Client: My target is a bacterial toxin of the BrnT family. The site spans a helical stretch, nearby strands and the loops around them, and my binder is a nanobody.

Target: MEITEFEWDDNNIEHIAKHSVSSDEIEEVAFDDDPWIRKGRKDTRYMLGYTIAGRYLFVVYVLKDKGTARVITSMDMDEKTRKLYKRRGK

Starting nanobody: QLQLVESGGGLVQAGGSLRLSCTASGSLGNSGWFRQGPGKEREFVAYIRSSDGSTYYADSVKGRFTISRDNAKNTLYLQMNSLKSEDTAVYYCAARDTSGGISRPVWGKGTRVTVSS

Consultant: Every structure here is computed, and every statement about binding is inferred from those models rather than measured. Numbering is sequential along each chain and follows no antibody scheme.

At the start, binder Gly101 and Ser103 make backbone hydrogen bonds with target Trp8 and Phe6. Binder Arg49, Arg96 and Arg104 form salt bridges with target Glu28, Glu27 and Glu5, respectively, while binder Phe44, Tyr47 and Tyr56 gather around target Ile52. Each variant is built on the best design so far, the template, and compared with it.

Client: What does Arg96Asn/Ile102Arg/Pro105Arg do?

Consultant: It is predicted to improve binding and becomes the template. Binder Asn96 replaces the salt bridge to target Glu27 with a hydrogen bond and rests against Phe31. Arg102 lies along target Glu5 and Glu7 as isoleucine does, but adds salt bridges to both and a hydrogen bond to Thr68. Where proline only grazes the target, Arg105 leans on Phe31 and pairs with Asp32. The changes come together, so none can take the credit alone.

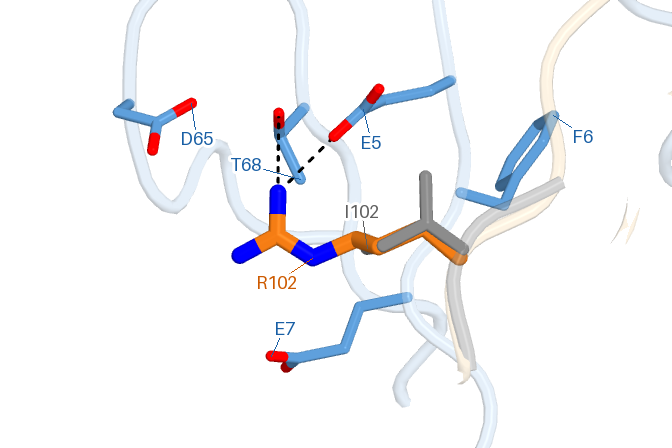
Ile102Arg beside target Glu5, Glu7, Asp65 and Thr68, with the old side chain gray, the new one orange and target residues blue. Throughout, dashed lines are the polar contacts of just the one model drawn; the text counts only contacts that most of the models share.

Client: And Asn30Ser?

Consultant: This variant is predicted to bind more tightly, so the change is carried forward. Serine keeps asparagine's hydrogen bond to target Asp24 without its packing, and binder Ser51 gains a backbone hydrogen bond to the same aspartate. The smaller side chain may let the neighboring loop settle around Asp24.

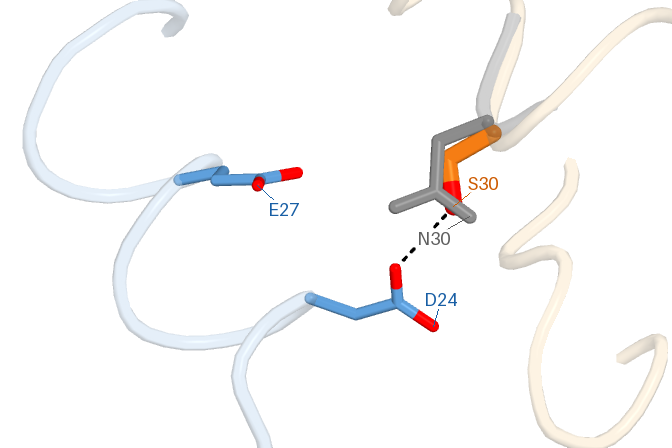
Asn30Ser near target Asp24 and Glu27.

Client: How does Tyr56Met/Arg105Leu fare?

Consultant: The predicted effect is strongly negative. In the template, Tyr56 covers target Ile52 and Ala53, and Arg105 meets target Phe31 and Asp32. The changes remove a flat ring and a positive charge, but the variant has no reliable placement on the target, so its new contacts are unknown.

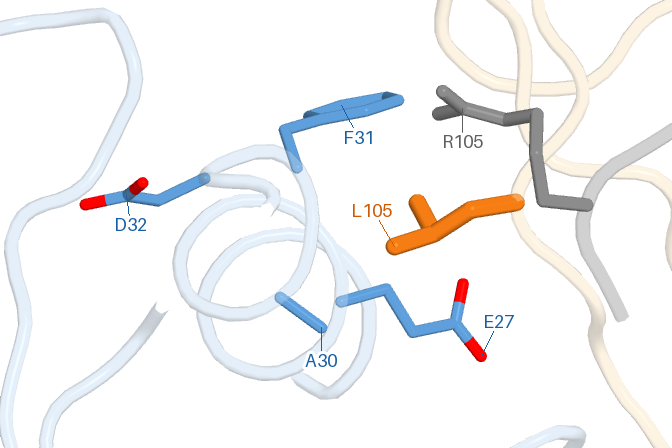
Arg105Leu with target Glu27, Phe31 and Asp32.

Client: What about Ser50Gln/Tyr56Phe?

Consultant: Predicted binding is essentially unchanged, and the template stays. Binder residue 50 only brushes target Asp24 either way. Phenylalanine covers target Ile52 and Ala53 as tyrosine does, suggesting that this nonpolar patch has little need for the hydroxyl.

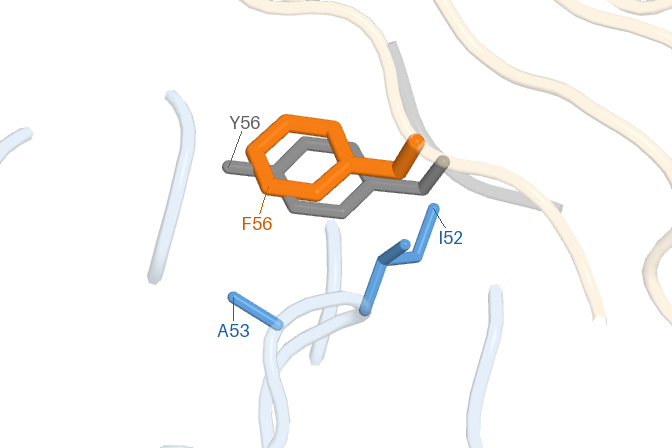
Tyr56Phe beside target Ile52 and Ala53.

Client: What happens with Ser51Asp/Thr98Glu/Arg104Tyr?

Consultant: It is predicted to impair binding severely, and no dependable complex emerges. The template's Ser51 hydrogen-bonds to target Asp24, its Arg104 lies against target Glu5, and its Thr98 makes no lasting contact. Adding two carboxylates while removing an arginine plausibly causes repulsion from this acidic surface.

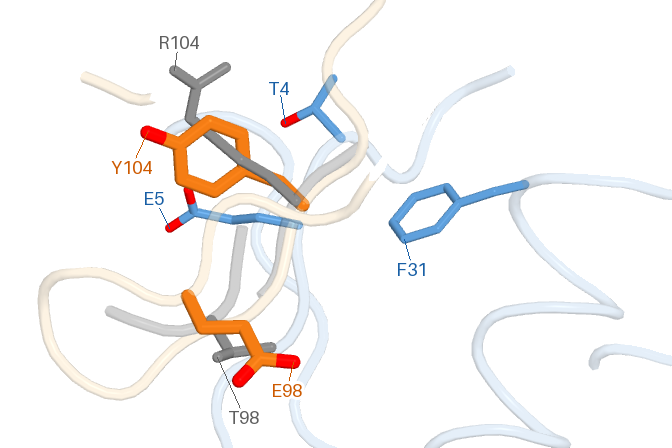
Arg104Tyr and Thr98Glu, laid onto the template's pose, near target Thr4, Glu5 and Phe31.

Client: And Ser51Glu/Arg104Ser/Arg105Lys?

Consultant: This variant is predicted to bind far more weakly, with its position on the target uncertain. Glutamate puts an acid where binder Ser51 bonds to target Asp24, and serine shortens the side chain resting on target Glu5. Lysine preserves the charge that pairs with target Asp32, but its own effect cannot be separated.

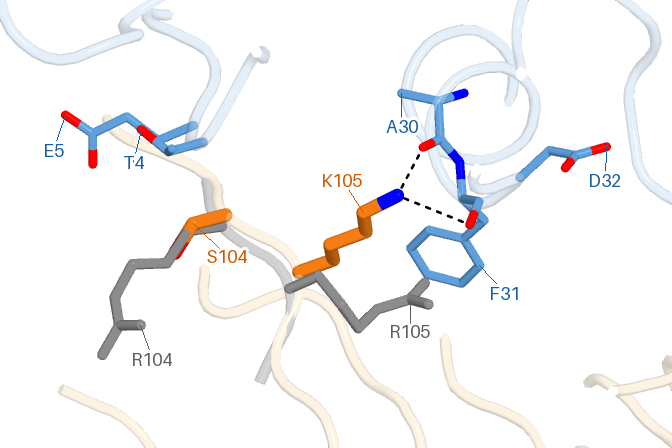
Arg105Lys and Arg104Ser with target Glu5, Phe31 and Asp32.

Client: What comes of Ser30Tyr/Tyr47Asn/Arg104Tyr?

Consultant: A large negative effect is predicted. The template uses these positions to hydrogen-bond to target Asp24 and Glu28 and to touch Ile52 and Glu5. Tyrosine may crowd the space near Asp24, and asparagine may fall short of Glu28, though there is no trustworthy pose in which to check either idea.

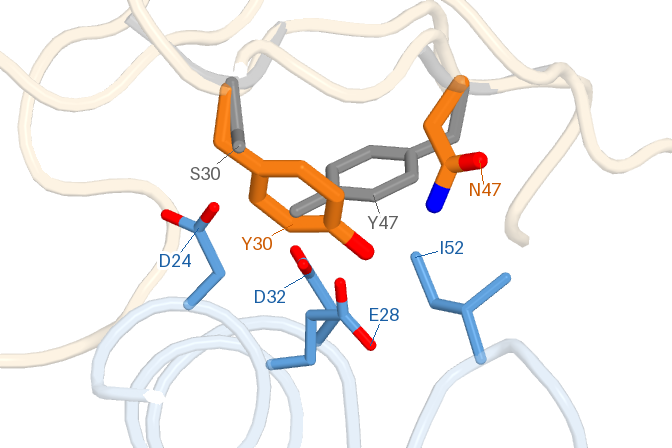
Ser30Tyr and Tyr47Asn, laid onto the template's pose, near target Asp24, Glu28, Asp32 and Ile52.

Client: How about Ser30Asn/Asn96Arg/Arg102Ile?

Consultant: Restoring these starting residues is predicted to impair binding. Binder Arg96 bridges to target Asp24 and Glu27, and Asn30 still bonds to Asp24, but Ile102 gives up the salt bridges to target Glu5 and Glu7. Elsewhere, binder Ser51 loses its backbone bond to Asp24, and Arg105 its bridge to target Asp32. New charge pairs do not necessarily make up for a disturbed network.

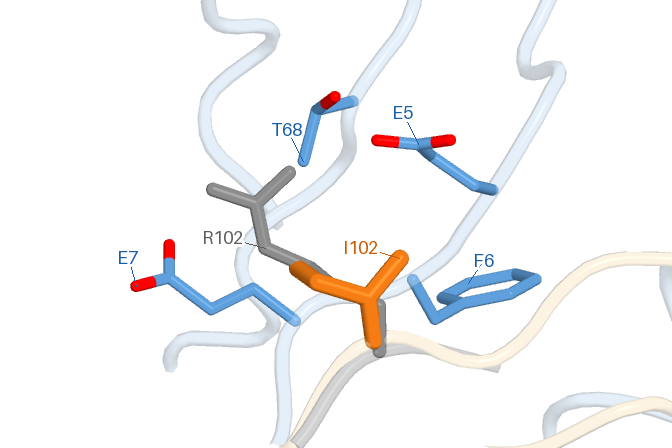
Arg102Ile beside target Glu5, Phe6, Glu7 and Thr68.

Client: What does Arg49Val/Tyr56Met/Arg104Asn give?

Consultant: It is predicted to bind much more weakly, and the model finds no convincing arrangement. Valine cannot reproduce binder Arg49's salt bridge to target Glu28. The ring over target Ile52 and the long side chain along target Glu5 also go, so any of these losses could contribute.

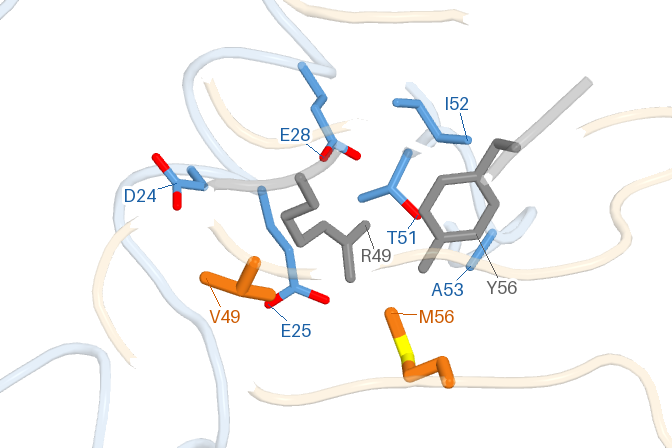
Arg49Val and Tyr56Met with target Asp24, Glu28, Ile52 and Ala53.

Client: And Arg49Lys/Arg104Ala?

Consultant: The predicted effect is sharply negative. Binder Ala104 still touches target Glu5, but Lys49 only skims Glu25 and Glu28, without arginine's salt bridge. Binder Ser30 and Ser51 also lose their hydrogen bonds to target Asp24. Arginine's reach and broad tip may matter beyond its charge at 49, although the charge lost at 104 could also be responsible.

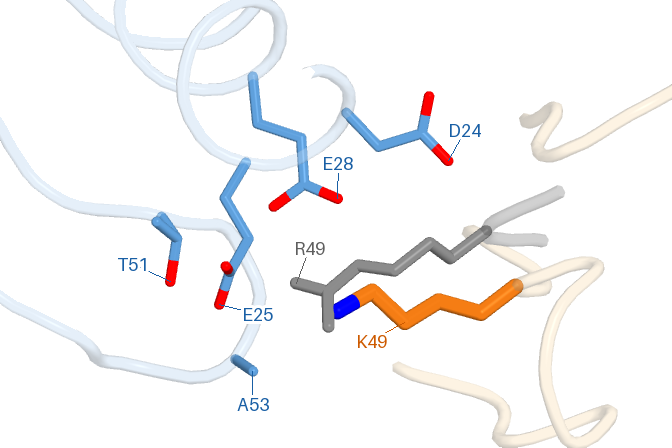
Arg49Lys near target Asp24, Glu25 and Glu28.

Client: What is the result for Arg102Ile/Arg105Pro?

Consultant: The predicted effect is about neutral, and the template is kept. Binder Ile102 still lies on target Glu5 and Glu7, and Pro105 on target Phe31, but the salt bridges at both positions vanish, as does binder Phe34's contact with target Asp32. Those bridges therefore seem dispensable here. This hints that Arg96Asn matters in the first variant, although it is never tried alone.

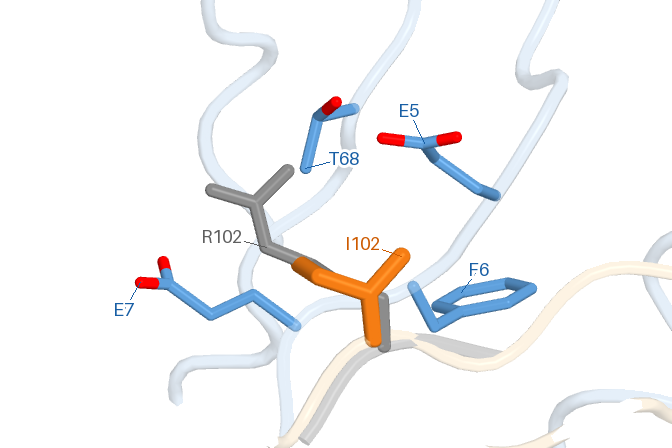
Arg102Ile with target Glu5, Glu7 and Thr68.

Client: How does Ser51Tyr/Tyr56Val/Ser103Tyr do?

Consultant: It is predicted to impair binding greatly, leaving no credible pose. In the template, Ser51 bonds to target Asp24, and Ser103 to target Glu27 and the backbone of Phe6. Bulky rings may not fit those close polar contacts, while valine offers target Ile52 less surface than tyrosine.

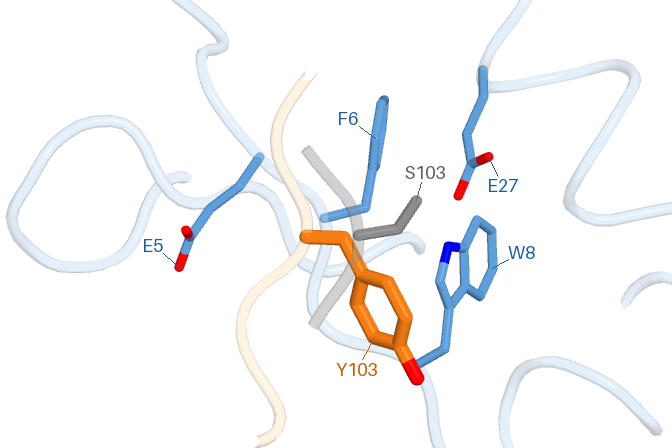
Ser103Tyr, laid onto the template's pose, among target Glu5, Phe6, Trp8 and Glu27.

Client: What about Ser31Thr/Arg102Leu/Arg105Phe?

Consultant: This one is predicted to bind far more weakly. Binder residue 31 has no stable contact before or after. Leu102 stays against target Glu5 and Glu7, and Phe105 meets target Glu27 and Phe31, both without salt bridges. Since Arg102Ile/Arg105Pro sheds the same bridges at little predicted cost, the contacts do not explain this drop.

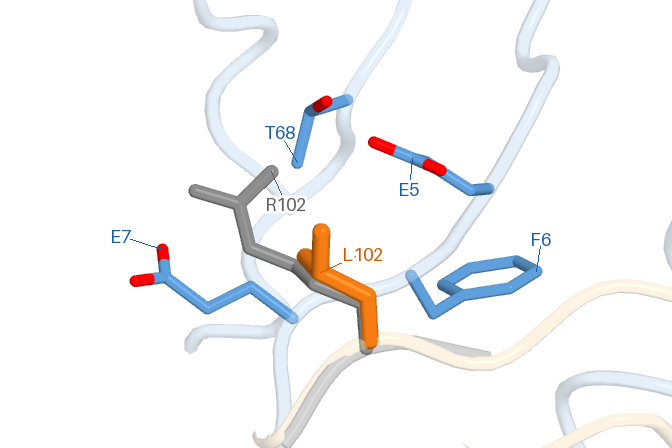
Arg102Leu beside target Glu5, Glu7 and Thr68.

Client: And Tyr47Met/Arg49Asp/Arg104Phe?

Consultant: Its predicted effect is heavily negative, and the binder cannot be placed with confidence. Binder Tyr47 and Arg49 hold target Glu28 through a hydrogen bond and a salt bridge. Methionine lacks the hydroxyl, aspartate probably repels Glu28, and phenylalanine removes the positive charge beside target Glu5.

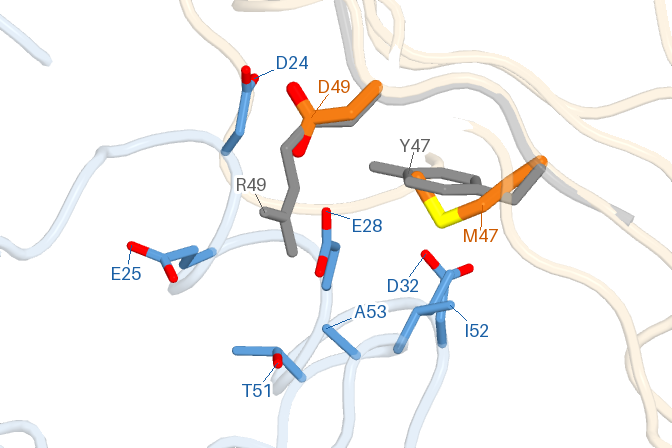
Arg49Asp and Tyr47Met, laid onto the template's pose, near target Asp24, Glu28, Asp32 and Ile52.

Client: What does Tyr47Lys/Asp97Tyr do?

Consultant: It is predicted to improve binding, and both changes enter the template. Binder Lys47 trades tyrosine's hydrogen bond to target Glu28 and contact with Ile52 for salt bridges to Glu28 and Asp32. Binder Arg105 gains a hydrogen bond to target Phe31's backbone, while Arg49 stops resting on target Asp24. A flexible cation between two acids is a plausible explanation. Residue 97 has no steady contact in either form, but removing its negative charge may help too.

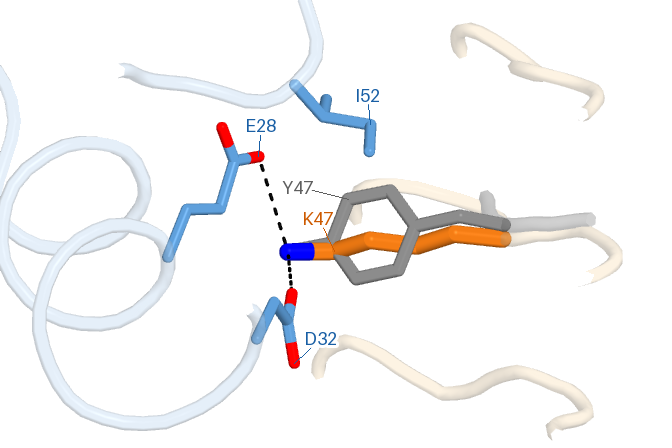
Tyr47Lys with target Glu28, Asp32 and Ile52.

Client: How about Arg49Leu/Ser50Asn/Arg104Lys?

Consultant: It is predicted to bind more weakly and is set aside. Binder Leu49 loses the salt bridge to target Glu28, and Asn50 loses serine's faint touch on Asp24. Lys104 keeps both the charge and the contact with target Glu5, making position 49 the likeliest cause.

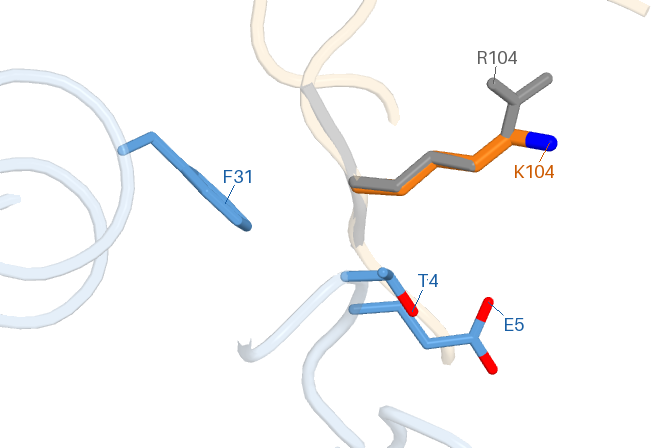
Arg104Lys near target Thr4, Glu5 and Phe31.

Client: Which design is best overall?

Consultant: The one carrying Asn30Ser/Tyr47Lys/Arg96Asn/Asp97Tyr/Ile102Arg/Pro105Arg. It is predicted to bind far more tightly than the start, with a confidently modelled interface in which binder Arg102 now pairs with target Glu5 and Asp65.

Final nanobody: QLQLVESGGGLVQAGGSLRLSCTASGSLGSSGWFRQGPGKEREFVAKIRSSDGSTYYADSVKGRFTISRDNAKNTLYLQMNSLKSEDTAVYYCAANYTSGGRSRRVWGKGTRVTVSS

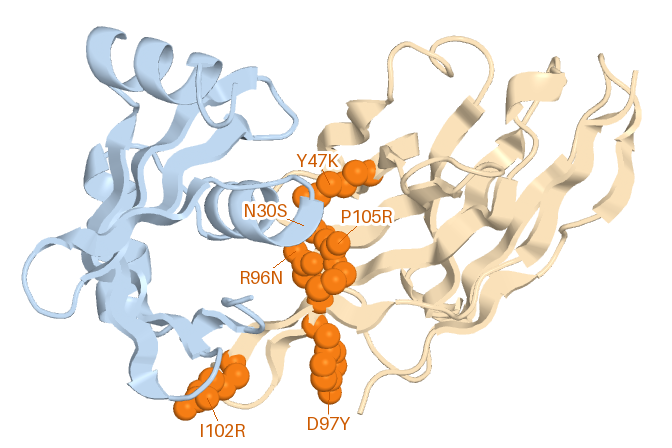
The whole final complex, with the target pale blue, the binder pale orange and side chains that differ from the start as orange spheres.

Client: So what does this target want from a binder?

Consultant: The predictions favor positive side chains facing its acidic helix, with binder Lys47 and Arg49 at target Glu28 and Lys47 also reaching Asp32. They favor small polar residues nearby: binder Ser30 and Ser51 at target Asp24, and Asn96 and Ser103 at target Glu27. Backbone bonds from binder Gly101 and Ser103 hold target Trp8 and Phe6, while binder Phe44 and an aromatic ring at 56 cover target Ile52.

Arginines suit binder positions 102 and 105, though isoleucine and proline together do about as well. Keeping Arg49 and Arg104 is prudent, since every variant replacing either is predicted to bind more weakly, although neither is changed alone. With the same caution about combined changes, the predictions argue against acids at 49 or 51, bulky rings at 30, 51 or 103, and losing the ring at 56.